Substitutions in a minibinder against a ricin B lectin domain protein

The target is a ricin B lectin domain-containing protein from Mucoromycota, possibly a single domain of it.

Target sequence: MHFHHEGYSGYFFIRSRQNGKVLDVEGGSSDAGVRICIWPKKDYDNDNQLWKFEEGFLVNKRSGLVIDIQSGELAPDRNICQYDRKWVQEANNQRWGYEDGFIYCRARPDLVLDIRGGDDSDGTEVIVYNKKYEDNYNQKWEVEKAE

Starting binder sequence: DEIKYNEIREIPKFKMGVEVGEGNRVFIAVKPLKVSEESKEKLRKLYDKFEKLKDELGDIERIRPRPDLFQIIGKVDKEHLERILKIIEEILEE

This is the structural model for those sequences.
């Protein structure tokens, strides 16, 4: 299924079930192409860690840009970044679903958001990778509504 | 959550896309077929025009200009959408 299972239209954190860190646009940047990493949840000045789900896009509160598989190639081991939203027919690398803790690419559901190397360190890159069926906490996420 | 309507329009030297989703959410994007000084100037004119008009044209959340892209995102009823599209076409066809 998709993120919006309750009609919620507000912003949320996307928290790793492995370590509790959240998806974070590096440096709080509003620029297109900036990488997305994991970082400790911030209680203030945290718009770069807040997302909303619209028509399959995950939209960053600070920048208004969407989560994007860098280069557009739907393949494992690609970084994700924020980028300008595309028209739906060109947005295969920018549309996501949420199921069973996985955030998956709608055009290639076997590609899911993944903490590179399972590394718990602050600033570790988030990529897309082949969905794992075991030892997969680095691919499991929880949606946490913002207050 | 679903796109209810979309349309691509070809205007001389440009391509414009319009997508309407739930609750009158709209996504409008304009891309030049080839980036030139003329196309950059027209996209900048679009930005300047809509920055002045955005409070009159519904709930426009974002206007994003780039040398190769112009976008409007917001909640806009049918009458405002038609006005927005007409303004875009007039500027691009000048």
């Amino acid at each position: 299924m998709h993120f919006h299972h309750e009609g919620y239209s507000g912003y949320f954190f996307i928290r790793s079930r492995q370590n509790g860190k959240v998806l974070d646009v590096e440096g709080g940047s509003s620029d297109a192409g900036v990488r997305i990493c994991i970082w400790p949840k911030k209680d203030y000045d945290n718009d770069n860690q807040l997302w909303k789900f619209e028509e399959g896009f995950l939209v960053n509160k600070r920048s208004g840009l969407v989560i994007d598989i860098q280069s557009g190639e739907l393949a494992p081991d690609r970084n994700i970044c924020q980028y300008d939203r595309k028209w739906v027919q060109e947005a295969n690398n920018q549309r996501w679903g949420y199921e069973d803790g996985f955030i998956y690419c709608r055009a290639r559901p076997d590609l899911v958001l993944d903490i590179r190397g399972g590394d718990d360190s602050d600033g570790t890159e988030v990529i897309v990778y082949n969905k794992k069926y075991e030892d997969n906490y680095n691919q499991k996420w929880e949606v946490e509504k913002a207050e | 959550d679903e796109i209810k309507y979309n349309e691509i329009r070809e205007i001389p030297k440009f391509k414009m896309g319009v997508e309407v989703g739930e609750g009158n959410r709209v996504f409008i994007a304009v891309k030049p077929l080839k980036v030139s000084e003329e196309s950059k100037e027209k996209l900048r004119k679009l930005y300047d025009k809509f920055e002045k008009l955005k409070d009159e044209l519904g709930d426009i959340e974002r206007i994003r200009p780039r040398p190769d892209l112009f976008q409007i995102i917001g909640k806009v009823d049918k009458e405002h959408l038609e006005r927005i599209l007409k303004i875009i076409e007039e500027i691009l066809e000048e």

The structures and binding outcomes here are all computed, with no experimental measurement behind them.

What happens when we change the starting binder's alanine 29 to arginine, in its third strand?

Result: A large predicted loss. Ala29 rests against target Trp87, whereas the mutant cannot be placed reliably on the target. A long, charged side chain probably does not fit where a methyl group meets the indole ring. The starting design remains the running best.

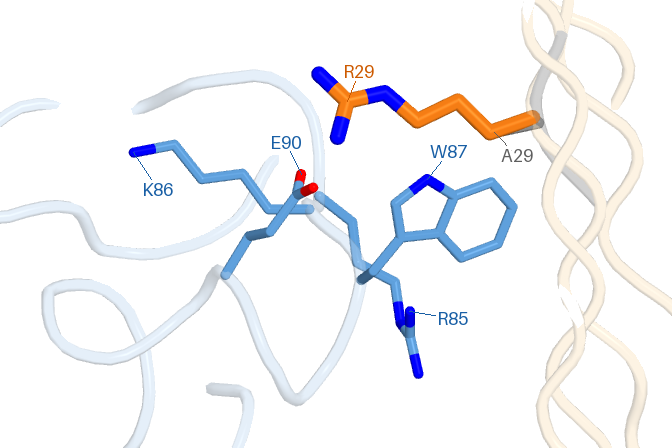
Binder alanine 29 to arginine near target Trp87 and Glu90, with the old side chain gray, the new one orange and target residues blue. Here and below, any dashes link polar atoms that lie close in one sampled model; the text goes by what most predictions agree on, which may be fewer bonds.

What about two conservative substitutions in the binder, glutamate 19 to aspartate in the second strand and arginine 64 to lysine in a loop?

Result: Predicted binding is improved, and both substitutions enter the running best. Though shorter, Asp19 keeps the glutamate's salt bridge to target Arg85, its packing with Trp87 and Val88, and its hydrogen bond to the Val88 backbone. Lys64 gives up a salt bridge to target Asp84 and only grazes target Ser30. Elsewhere, binder Asn6 and Ile8 gain contact with target Gln89, while binder Glu61 and Arg62 lose contacts with target Lys52 and Gly64, respectively. The binder may have settled a little differently, but neither substitution can be credited alone.

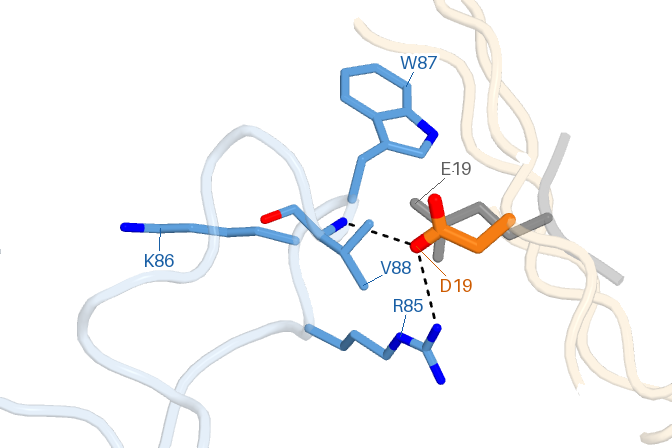
Binder glutamate 19 to aspartate, with target Arg85, Lys86, Trp87 and Val88.

On this new background, how does binder alanine 29 to arginine fare?

Result: It scores far below the running best. The alanine still lies against target Trp87, and arginine again leaves no dependable model of the complex. The inferred lack of room seems to persist.

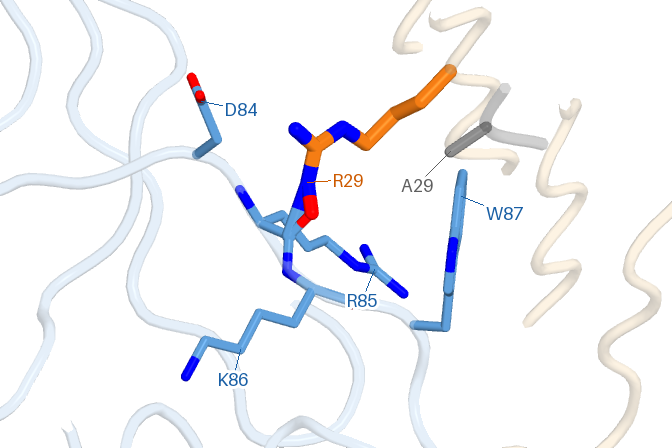
Binder alanine 29 to arginine, with target Asp84, Arg85, Lys86 and Trp87.

What if we change binder glutamate 2 to aspartate, in the N-terminal loop, and lysine 15 to methionine, in the second strand?

Result: The pair is expected to reduce affinity sharply. In the running best, Glu2 only brushes target Glu55, while Lys15 lies against target Trp87 and forms a salt bridge with target Glu90. The mutant's placement is uncertain. Methionine cannot supply that bridge, which is a plausible cause, although the two substitutions are not separated.

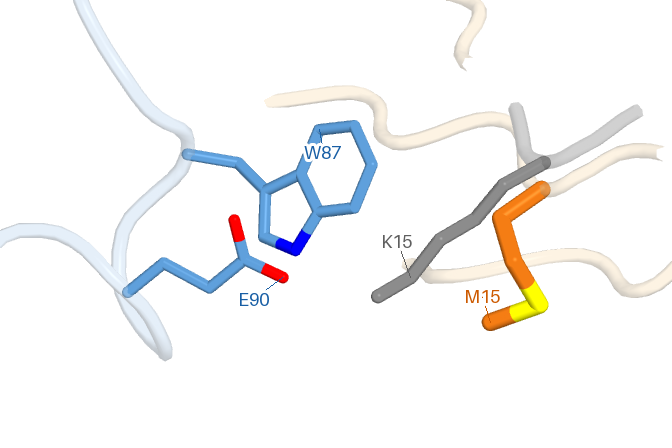
Binder lysine 15 to methionine, with target Trp87 and Glu90.

How does an aromatic ring do in the third strand, with binder alanine 29 to tyrosine?

Result: This is a much poorer predicted binder. Tyr29 still contacts target Trp87, but binder Gly17 loses its backbone hydrogen bond to that tryptophan and binder Lys31 stops packing against it. Binder Ile8 also leaves target Gln89, and a new salt bridge from binder Glu2 to target Arg95 does not compensate. Together with the arginine mutants, this suggests that bulk at position 29 crowds Trp87 away from its other partners.

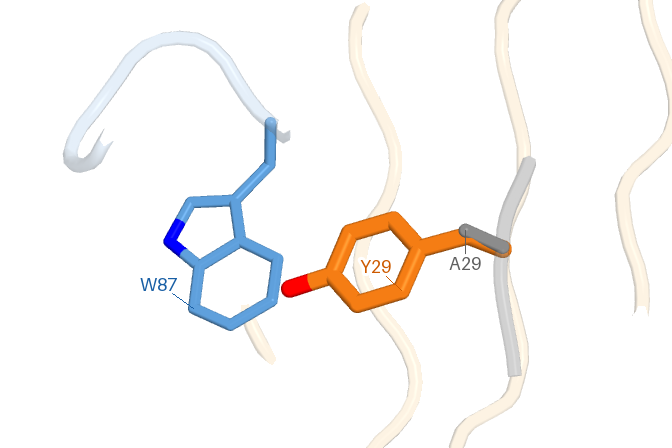
Binder alanine 29 to tyrosine, beside target Trp87.

What follows from changing lysine 15 to arginine and aspartate 19 to methionine, both in the binder's second strand?

Result: Predicted binding is greatly reduced, and no trustworthy bound arrangement emerges. Arginine keeps the positive charge that paired with target Glu90, though in a broader group. Methionine removes the carboxylate that paired with target Arg85. That looks like the more disruptive change, but either could contribute.

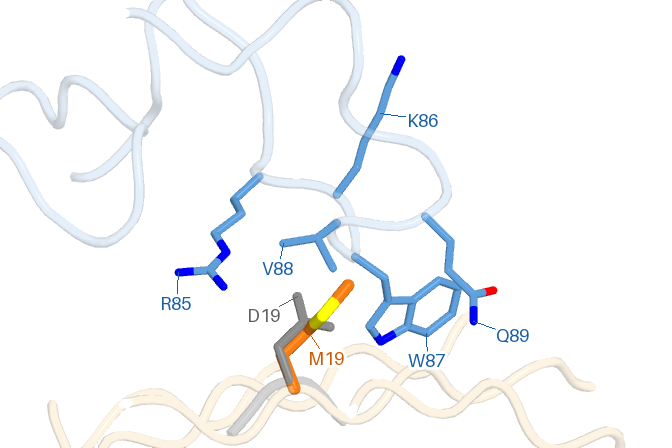
Binder aspartate 19 to methionine, laid onto the earlier design's pose near target Arg85, Trp87 and Val88.

Back near the binder's N terminus, what does glutamate 2 to tyrosine do?

Result: Predicted binding is essentially unchanged, so the running best keeps Glu2. Its marginal contact with target Glu55 gives way to a tyrosine with no consistent partner. Binder Lys64 gains a salt bridge to target Asp84, while binder Asp1 loses its packing with target Phe53. Position 2 appears to contribute little.

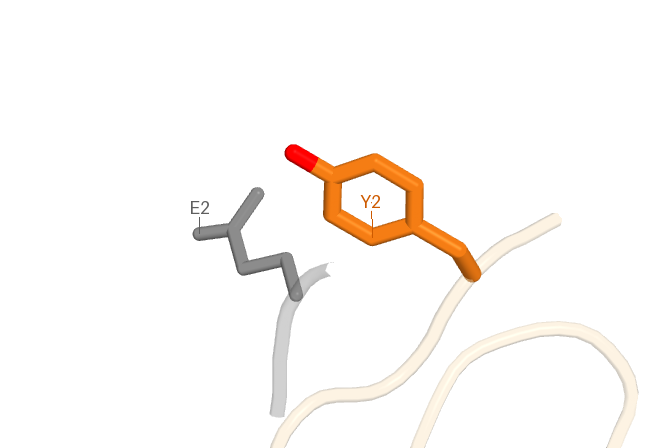
Binder glutamate 2 to tyrosine, with the old binder laid onto the new pose and no target residue near enough to draw.

What would you expect from leucine 69 to glutamate, in a binder loop?

Result: The mutant scores about level with the running best and is not kept. Leu69 leans on target Asp84, and glutamate brings a like charge close to it, while binder Arg25 adds packing with target Glu54. The contacts do not explain why the repulsion is tolerated; perhaps water screens the charges at this loop.

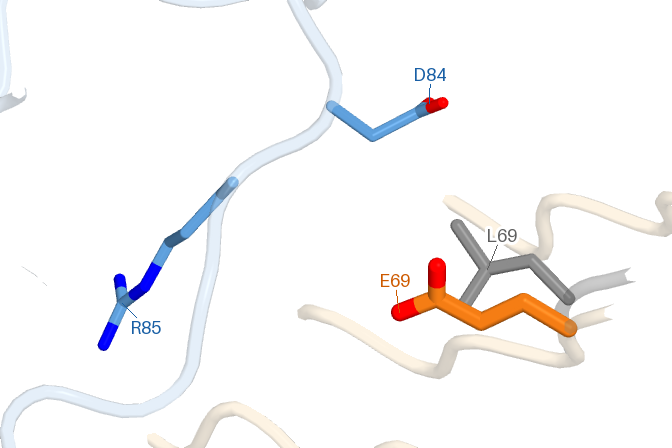
Binder leucine 69 to glutamate, with target Asp84 and Arg85.

In the binder's third strand, what comes of arginine 25 to phenylalanine together with phenylalanine 27 to valine?

Result: A steep predicted loss, with no reliable docked structure. Arg25 forms a salt bridge with target Glu54, and Phe27 spreads across target Arg85, Lys86 and Trp87. Phenylalanine cannot replace the charge, and valine covers far less surface than a ring, so either substitution may be responsible.

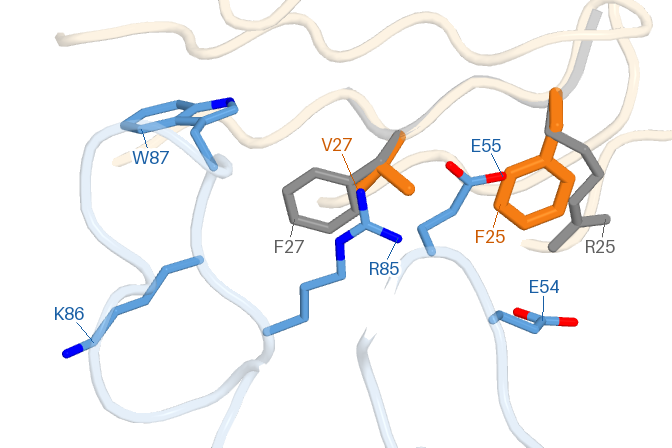
Binder arginine 25 to phenylalanine and phenylalanine 27 to valine, laid onto the earlier design's pose near target Glu54, Arg85, Lys86 and Trp87.

And in the binder's second strand, what of methionine 16 to arginine with glycine 21 to proline?

Result: This mutant falls far below the running best in predicted binding. Met16 only skims target Trp87, as Gly21 does target Glu55, so lost contacts hardly explain why the binder no longer finds a clear position. Proline lacks a backbone amide hydrogen and often distorts strands, which makes damage to the sheet one possibility.

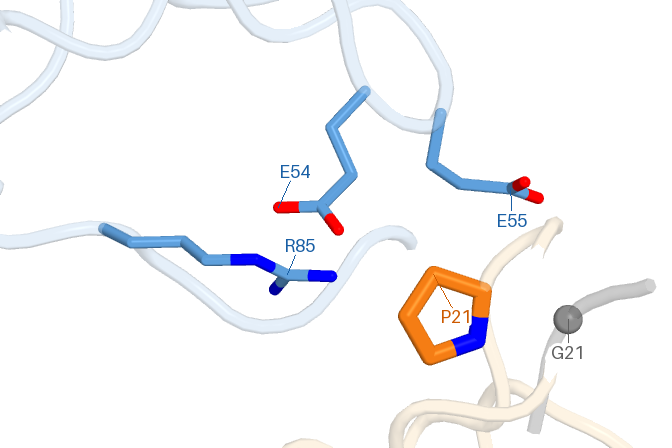
Binder glycine 21 to proline, with target Glu54, Glu55 and Arg85.

Where do we land with binder glycine 21 to arginine and, in a loop, arginine 66 to glycine?

Result: Predicted binding is heavily reduced, and the complex cannot be modelled with confidence. Removing Arg66 takes away a salt bridge to target Asp84. Arg21 might in principle pair with nearby target Glu55, but may be too large for the site. Both mutants that replace Gly21 fare badly, yet each carries a second substitution, so a need for glycine is unproven.

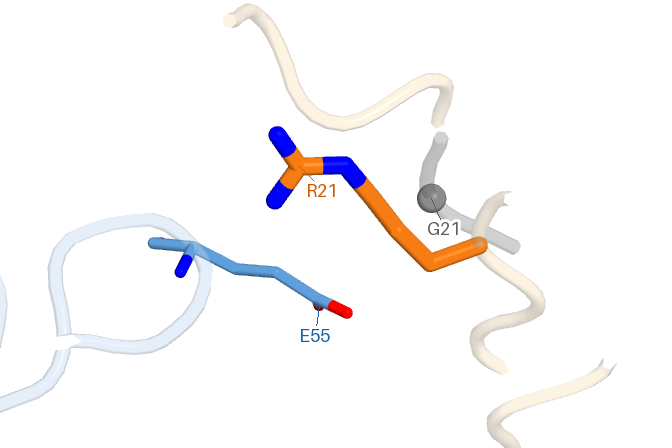
Binder glycine 21 to arginine, beside target Glu55.

What does binder aspartate 19 to arginine do on its own?

Result: It is expected to reduce affinity greatly. Asp19 pairs with target Arg85 and hydrogen bonds to the backbone of target Val88; with arginine, no settled binding mode is found. The likely trouble is a larger, positive side chain facing a positive partner. This fits glutamate and aspartate both making those contacts, and the loss seen in the mutant containing Met19.

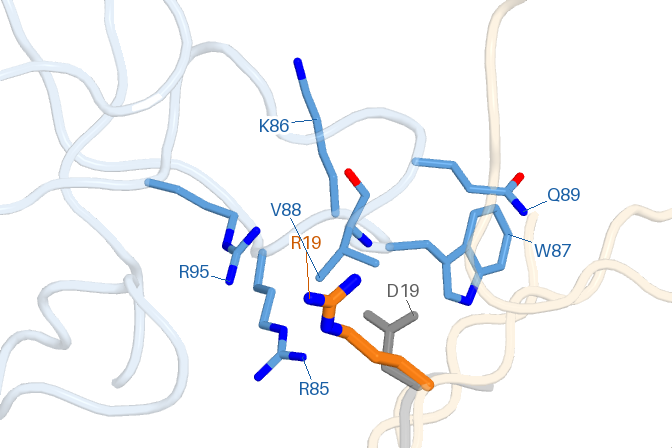
Binder aspartate 19 to arginine, laid onto the earlier design's pose near target Arg85, Trp87, Val88 and Arg95.

How about binder glutamate 2 to phenylalanine, along with glutamate 22 to aspartate in the second strand?

Result: The mutant is a far poorer predicted binder. Phe2 finds no lasting partner, and Asp22, like the glutamate before it, hardly reaches target Glu55. The larger changes lie elsewhere: binder Asp1 comes off target Phe53, and binder Ile3 off target Glu55 and Val88. Binder Ile8 gains contact with target Glu90, and binder Lys64 bridges to target Asp84. Since the Tyr2 mutant sheds the Asp1 contact without net cost, the loss of Ile3 packing is the likelier explanation, though we cannot tell which substitution causes it.

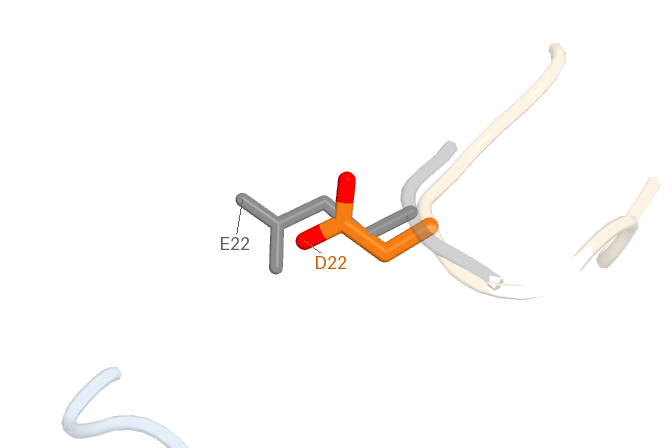
Binder glutamate 22 to aspartate, with no target residue near enough to draw.

What happens with lysine 31 to valine, in the binder's third strand?

Result: A predicted gain, and Val31 joins the running best. The lysine contacts target Trp87 and forms a salt bridge with target Glu90; valine keeps the first and gives up the second. No new contact accounts for the gain. Valine favors strands and offers the indole a compact nonpolar surface, and the bridge may be dispensable because binder Lys15 also pairs with Glu90.

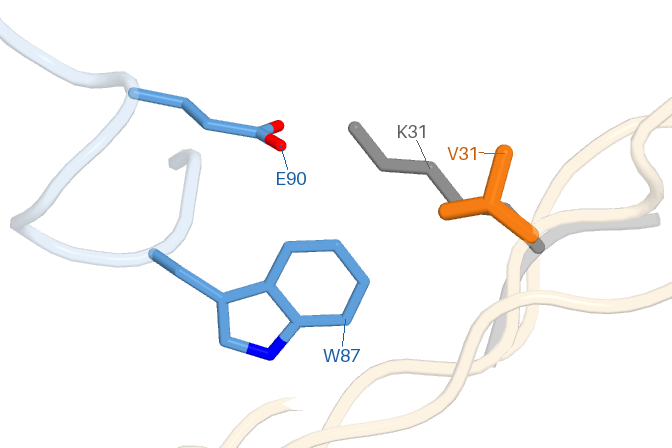
Binder lysine 31 to valine, with target Trp87 and Glu90.

What do you make of binder asparagine 6 to serine, in the first strand, with lysine 13 to aspartate, in a loop?

Result: The pair scores above the running best, and both substitutions are kept. Asn6 lies against target Val88 and Gln89. Ser6 lets go of Val88 but stays against Gln89 and adds hydrogen bonding to it, including through the backbone. Binder Ile8 also gains contact with target Glu90. Position 13 has no stable target contact before or after, so serine is the more visible explanation, but an effect of the charge reversal cannot be excluded.

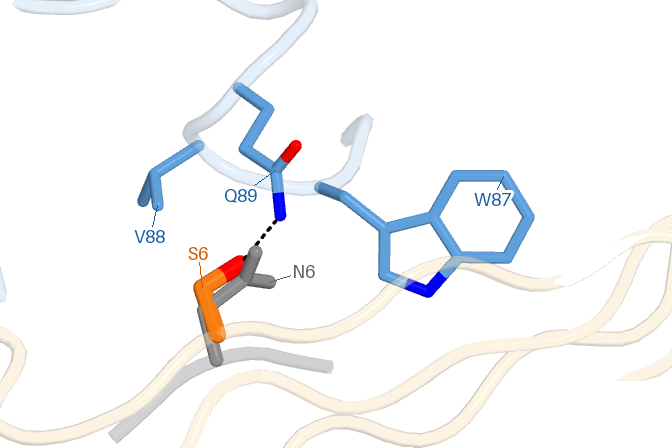
Binder asparagine 6 to serine, with target Trp87, Val88 and Gln89.

This last mutant is the best design overall and a far better predicted binder than the start. It carries asparagine 6 to serine, lysine 13 to aspartate, glutamate 19 to aspartate, lysine 31 to valine and arginine 64 to lysine.

Final binder sequence: DEIKYSEIREIPDFKMGVDVGEGNRVFIAVVPLKVSEESKEKLRKLYDKFEKLKDELGDIERIKPRPDLFQIIGKVDKEHLERILKIIEEILEE

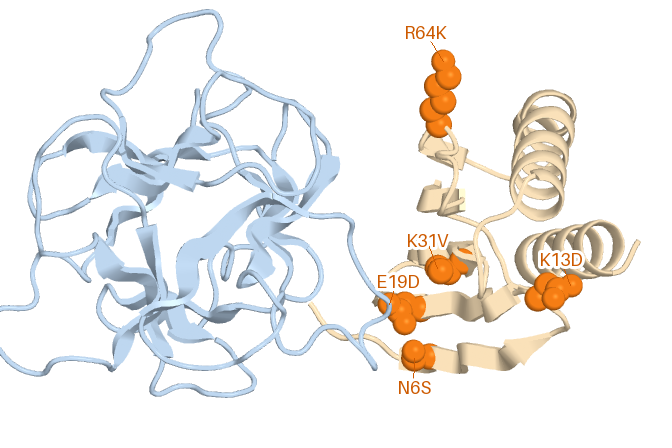
The whole final complex, with the target pale blue, the binder pale orange and side chains that differ from the start as orange spheres.

So what does this target want? The predictions favor a binder whose sheet cradles the target loop from Asp84 to Glu90, above all Trp87. Around that ring, they favor a small residue at binder position 29 and a compact nonpolar one at 31, alongside binder Ile8, Lys15, the aromatic Phe27 and the backbone of Gly17.

Around this core, the favored design matches charges: an acid at binder position 19 for target Arg85, and basic residues at 15, 25 and 66 for target Glu90, Glu54 and Asp84, respectively. A small hydrogen-bonding residue at binder position 6 suits target Gln89, and binder Ile3 covers target Val88. Of these positions, only 19 is tested alone, so the rest are less certain. Binder positions 2 and 69 each tolerate the single substitution tried.

The predictions argue against bulk at binder position 29 and a positive charge at 19. More tentatively, they argue against shrinking binder Phe27, removing those basic side chains, replacing Gly21 or dislodging Ile3.